The target was a thioesterase domain-containing protein.

Target sequence: MTITEQEVAEICVQTMLASDQAVRNLGLTVDQVAAGHVTVSMLVTENLLNGFGTCHGGYIFTLADCAFAFACNSRNQMTVGQHCSITYVNPARRNDRLTAVAKEISQQGRSGLYDVRISNQDGLIVAEFRGHSRIFGGQLASHVDWA

Starting nanobody, numbered sequentially along the chain: QVQLVESGGGSVQAGGSLRLSCAASGNVDDIVMMGWFRQAPGKEREGVAALLRLNGRTYYADSVKGRFTVSLDNAKNTVYLQMNSLKPEDTALYYCAARVAVYEDGLRFIDLELYWGQGTQVTVSA

The predicted pose of the binder on its target:
Amino acid sequence: MTITEQEVAEICVQTMLASDQAVRNLGLTVDQVAAGHVTVSMLVTENLLNGFGTCHGGYIFTLADCAFAFACNSRNQMTVGQHCSITYVNPARRNDRLTAVAKEISQQGRSGLYDVRISNQDGLIVAEFRGHSRIFGGQLASHVDWA
Amino acid sequence: QVQLVESGGGSVQAGGSLRLSCAASGNVDDIVMMGWFRQAPGKEREGVAALLRLNGRTYYADSVKGRFTVSLDNAKNTVYLQMNSLKPEDTALYYCAARVAVYEDGLRFIDLELYWGQGTQVTVSA
Repeated sequence: MTITEQEVAEICVQTMLASDQAVRNLGLTVDQVAAGHVTVSMLVTENLLNGFGTCHGGYIFTLADCAFAFACNSRNQMTVGQHCSITYVNPARRNDRLTAVAKEISQQGRSGLYDVRISNQDGLIVAEFRGHSRIFGGQLASHVDWA
Repeated sequence: QVQLVESGGGSVQAGGSLRLSCAASGNVDDIVMMGWFRQAPGKEREGVAALLRLNGRTYYADSVKGRFTVSLDNAKNTVYLQMNSLKPEDTALYYCAARVAVYEDGLRFIDLELYWGQGTQVTVSA
């Protein structure tokens, strides 16, 4: 069987998801996967709120970081984040559904740049995240075909 | 560890149908793909059909496309193979298989190890 770039991305993301307790514990959903482009969403439950009734920024960062990690590993090259920054633009509130869209901006050799925009169900921008990635090894997952 | 238990094999006349089932137990959250291989007498084991857990994307050997359908019940961790329009050439021992993520500590390297069931016999008479 010949595996396409799209299928490689799907296998890589599922492989990472299988081991990811943070994703499971937060109830994150992977909504869309393509090479260098991954969408992840999260429901803001009461457990995620700070004392002001807004979603704690650390959880918003975790959502963005997950989307970033999936995107930068989606071509089956083992990749880590080296530097990440986030700017919080608007608060997220209980029952908001936050969607993080990670996009590859640049891949220069082993160095990658990714933007993640986090928005709510109404399209309001909640945060902007930028990740700097580094490919450091070989394949993320071996034996990605069914043979 | 993952354990795979097949059922549903048997004998059928050419043109008939069978449905195989495979229940997974153990560390099932680590399963990335599930599916089926087969081995006919005197031949090497070959992939038949597989399904990716993330989105249900399916893969088929050319020899079974249009006749076989793989599906997954995530709630029961059970993969099925519906085999229609069976031919004598489909006679084989059918194995359930799973690609399971095995995390290497400290390096974030993940290997997709292949786990096997015991096999279930399918015999198609002319």

All structures and binding effects described here were computed predictions, not laboratory measurements.

## Variant 1: D29E, V32F, R53I

The predicted verdict on D29E and V32F in CDR1, combined with R53I in CDR2, was an impaired binder. Neither this variant nor the starting design could be placed reliably on the target, so contacts offered no explanation.

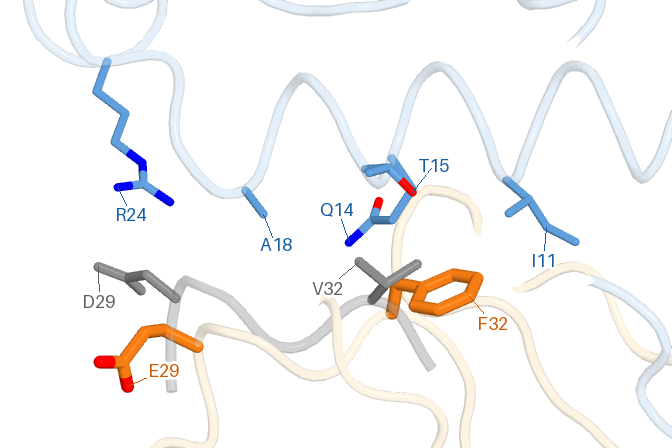
V32F and D29E near target I11, Q14, T15, A18 and R24, with old side chains gray, new ones orange and target residues blue. These views use one predicted model apiece and draw its polar contacts as dashes; some don't hold up in repeat predictions, and the text doesn't count them.

## Variant 2: L54E, N55T, I110L

With L54E and N55T in CDR2 and I110L in CDR3, predicted affinity trailed that of the starting design, which was retained. The mutations added a negative charge and reshaped two other side chains, but the binding mode remained unresolved.

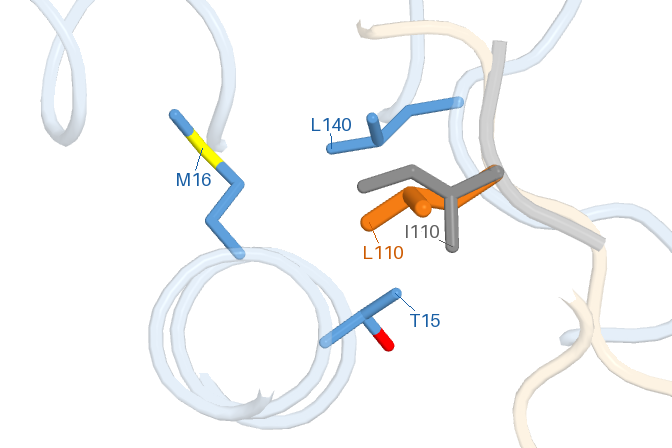
I110L near target T15, M16 and L140.

## Variant 3: Y59M

Modelling suggested that Y59M in CDR2 greatly enhanced recognition of the target. The nanobody now adopted a well-defined pose, with M59 against target I3 and the helical E7. A flexible, nonpolar methionine may have fitted there more easily than a rigid aromatic ring. Y59M was carried forward.

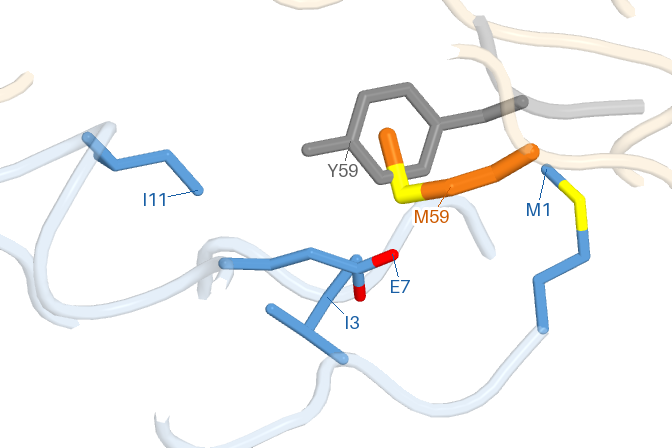
Y59M near target M1, I3, E7 and I11.

## Variant 4: L54S

With L54S in CDR2, the binder was predicted to rank far below the best design so far. Leucine had rested against target E10, V13, Q14 and V33, whereas serine reached only Q14, to which it hydrogen-bonded. Binder L52 gained contact with Q14, but binder V32, R53 and R99 lost interactions. Serine was probably too small and polar to cover the target's valines.

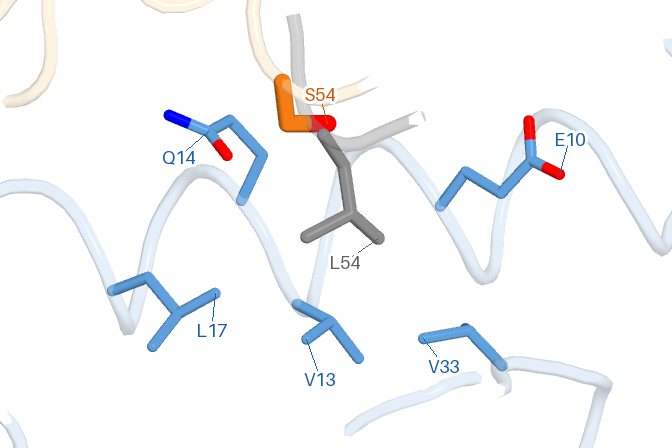
L54S near target E10, V13, Q14, L17 and V33.

## Variant 5: L54Y

For L54Y, the computed verdict was a severely impaired binder. Tyrosine preserved the backbone hydrogen bond to target Q14 but lost E10 and V13. In CDR3, F109 and D111 gained contacts while I110 lost its backbone pairing with target L140. Together with the serine result, this implied a preference for a medium-sized aliphatic residue, and leucine stayed.

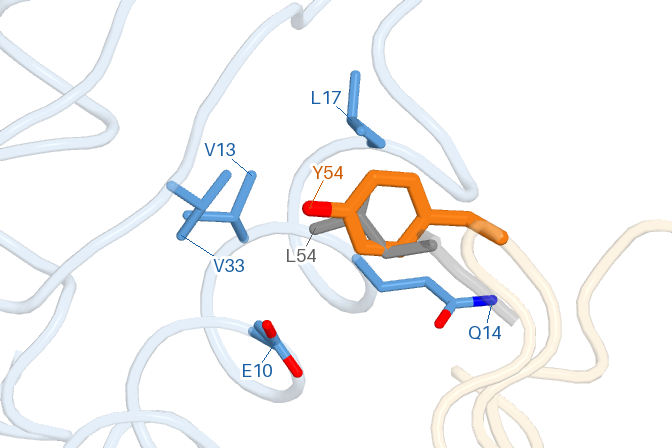
L54Y near target E10, V13, Q14, L17 and V33.

## Variant 6: G35D

The modelled affinity conferred by G35D in CDR1 fell far short of the best design so far. Glycine had only grazed target W146. Aspartate hydrogen-bonded to it, but binder M33 and W36 lost their interactions with that tryptophan, and binder F37 lost target A147. The added side chain apparently displaced the target's C-terminal tail.

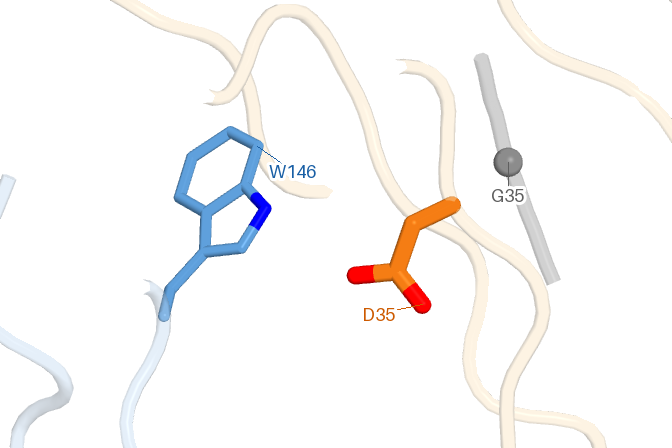
G35D beside target W146.

## Variant 7: D30M, M34L, R99L

The model suggested that D30M and M34L in CDR1, with R99L in CDR3, strongly hindered recognition. M30 traded a hydrogen bond to target S19 for contact with A18, while position 34 stayed peripheral. Leucine could not reproduce the hydrogen bonds from binder R99 to the backbone of target H143 and D145. That loss was a plausible cause, although it was not isolated.

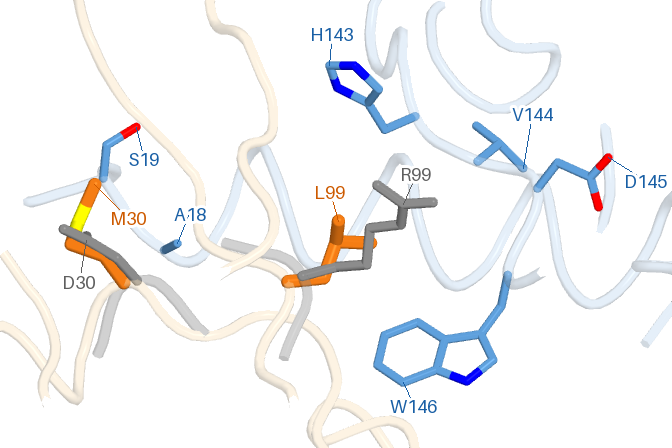
R99L and D30M near target A18, S19 and H143 to W146.

## Variant 8: L52E, A101G, L107K

With L52E in CDR2 and A101G and L107K in CDR3, the binder's expected rank lay far below the best design so far. No reliable pose remained. Binder A101 had made only glancing contact and L107 nothing persistent, but L52 had lain against target E7, E10 and I11. A glutamate there may have been repelled by the acidic helix, though the other mutations could have contributed.

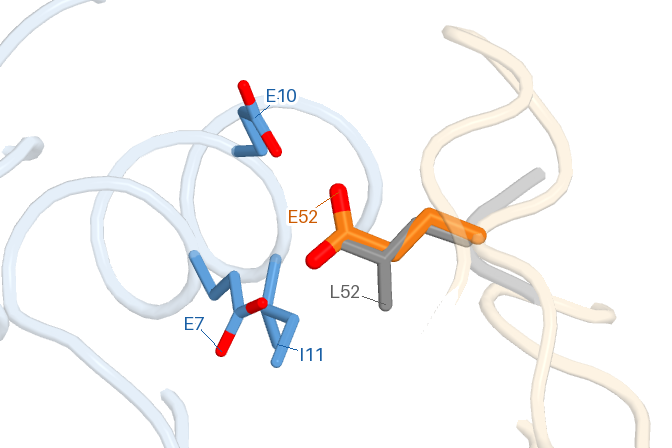
L52E laid onto the earlier design's pose, near target E7, E10 and I11.

## Variant 9: G35M

The predicted verdict on G35M was a much poorer binder. Where glycine had allowed a close approach to target W146, methionine left no dependable pose. Since both charged and nonpolar replacements fared badly, the likely constraint was space.

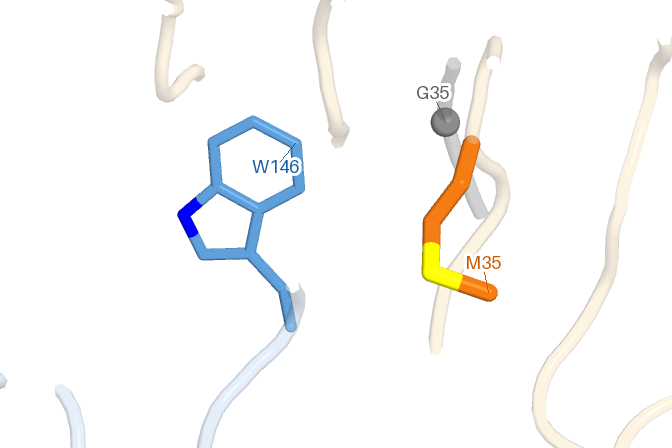
G35M beside target W146.

## Variant 10: L52I, R57K, D111T

The predicted affinity conferred by L52I and R57K in CDR2, with D111T in CDR3, exceeded that of the best design so far. I52 kept leucine's contacts with target E7, E10 and I11. K57 formed salt bridges with both glutamates, whereas arginine had bridged only to E10.

T111 hydrogen-bonded to target S142, where aspartate had lacked a stable partner, and binder L112 gained backbone pairing with the same serine. Better charge pairing and a firmer hold on the tail may both have helped, but their shares could not be separated. All three mutations were carried forward alongside Y59M.

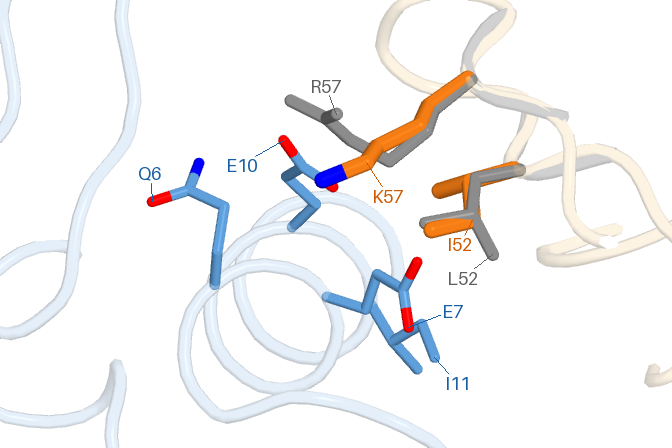
R57K and L52I near target Q6, E7, E10 and I11.

## Variant 11: A50F, K57N, F109L

Modelling indicated that A50F and K57N in CDR2, with F109L in CDR3, greatly hindered recognition. F50 kept contact with target W146 and added M1, while position 109 lost an already faint contact. Neutral N57 hydrogen-bonded to target E10 but gave up lysine's salt bridges, and binder R99 lost its bridge to target D145. Weaker charge pairing probably outweighed the added packing.

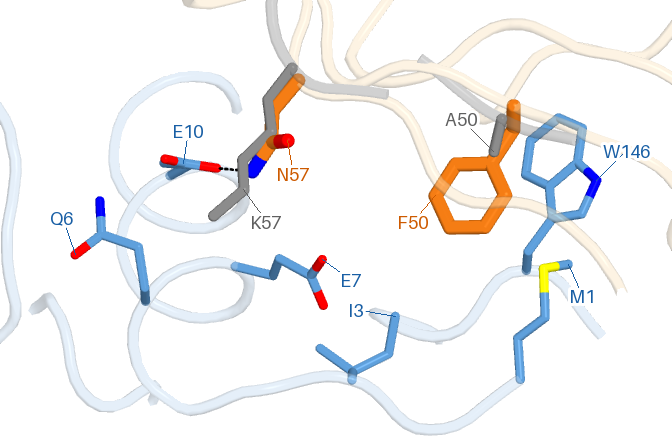
K57N and A50F near target M1, I3, Q6, E7, E10 and W146.

## Variant 12: Y103Q

With Y103Q in CDR3, the binder was predicted to rank roughly alongside the best design so far. Tyrosine had hydrogen-bonded to the backbone of target T15 and leaned on S19, whereas glutamine merely brushed S19. These interactions therefore seemed dispensable, although the mutation was not adopted.

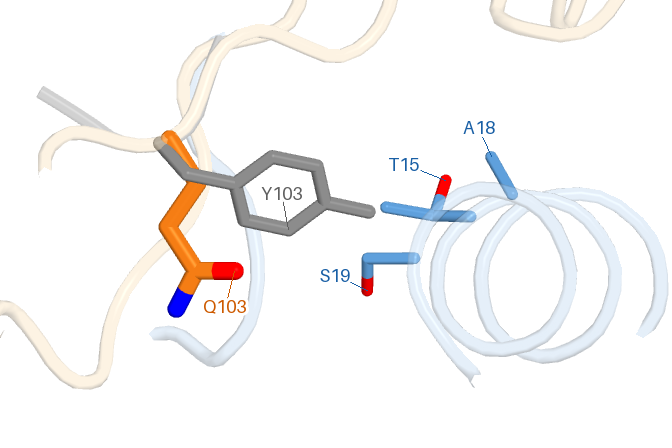
Y103Q near target T15, A18 and S19.

## Variant 13: Y103H, I110L, L112M

For Y103H, I110L and L112M, all in CDR3, the computed verdict was a greatly impaired binder. H103 retained only target S19. L110 lost the backbone pairing with target L140 and S142, and M112 kept only A141 from leucine's broad footprint. Binder R99 also let go of target D145. Because position 103 had tolerated glutamine, altered side-chain shape at 110 and 112 was the likelier cause.

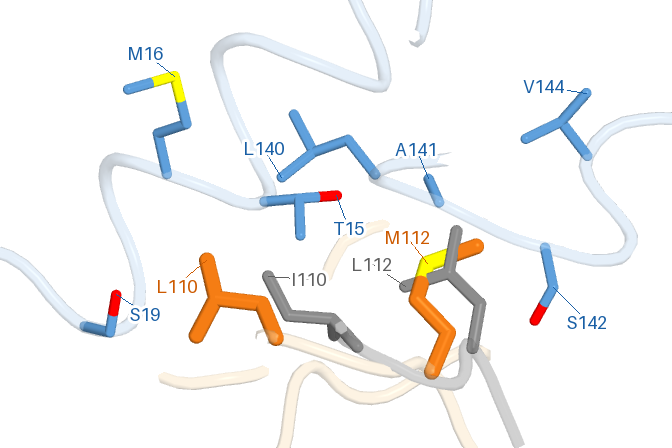
L112M and I110L near target T15, M16, S19, L140 to S142 and V144.

## Variant 14: I52V, R99Y, L112G

With I52V in CDR2 and R99Y and L112G in CDR3, expected affinity trailed far behind the best design so far. The complex could no longer be modelled with confidence. Valine shortened a side chain facing the target helix, tyrosine removed the charge paired with target D145, and glycine removed the side chain lying against target T15, A141, H143 and V144. Any of these could have contributed.

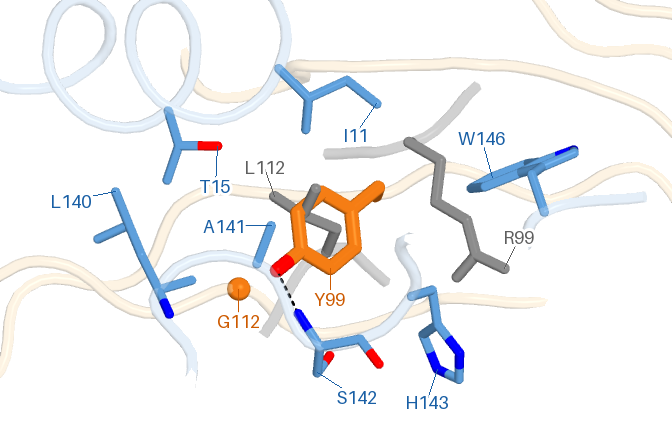
R99Y and L112G near target I11, T15, L140 to H143 and W146.

## Variant 15: A97G, R108Q, L112P

The model suggested that A97G, R108Q and L112P in CDR3 severely hindered recognition. G97 kept little of alanine's contact with target W146, and Q108 lost arginine's contact with target F136. P112 disengaged, and neither it nor binder I110 paired with the backbone of target S142. Proline lacks an amide hydrogen and restricts the backbone, which may explain that disruption. None of these mutations was kept.

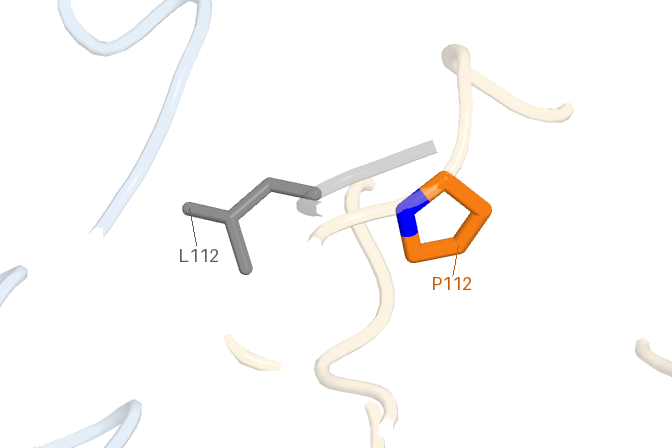
L112P, with the old binder laid onto the new pose and no target residue close enough to draw.

## The resulting design

Variant 10, carrying L52I, R57K, Y59M and D111T, was the best overall and was predicted to bind far better than the starting nanobody.

Final sequence: QVQLVESGGGSVQAGGSLRLSCAASGNVDDIVMMGWFRQAPGKEREGVAALIRLNGKTMYADSVKGRFTVSLDNAKNTVYLQMNSLKPEDTALYYCAARVAVYEDGLRFITLELYWGQGTQVTVSA

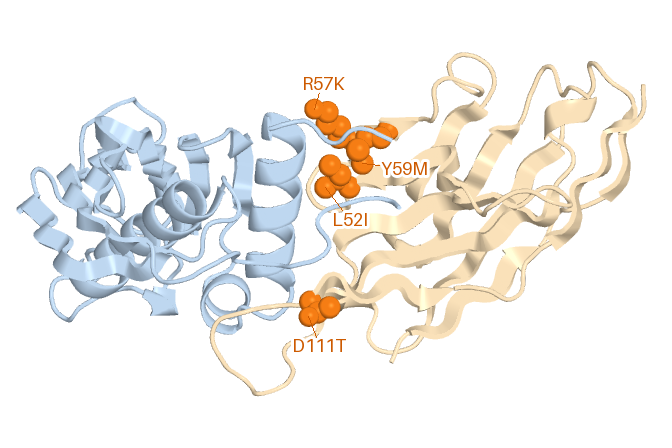
The final complex, with the target pale blue, the binder pale orange and side chains differing from the start as orange spheres.

The predictions favored a binder that held both the target's N-terminal helix and its C-terminal tail. Along the helix, CDR2 did best with methionine at 59, the only gain traced to a single mutation, together with an aliphatic residue at 52, leucine at 54 and a positive charge at 57 facing target E7 and E10. Along the tail, the favored binder residues were G35, leaving room for target W146; R99, pairing with target D145; and I110 and L112, flanking T111 and hydrogen-bonding to the target's backbone.

The models disfavored serine or tyrosine at binder position 54 and added bulk at 35. Less directly, the combined mutations argued against an acidic residue at 52, loss of positive charge at 57 or 99, and even conservative reshaping at 110 and 112.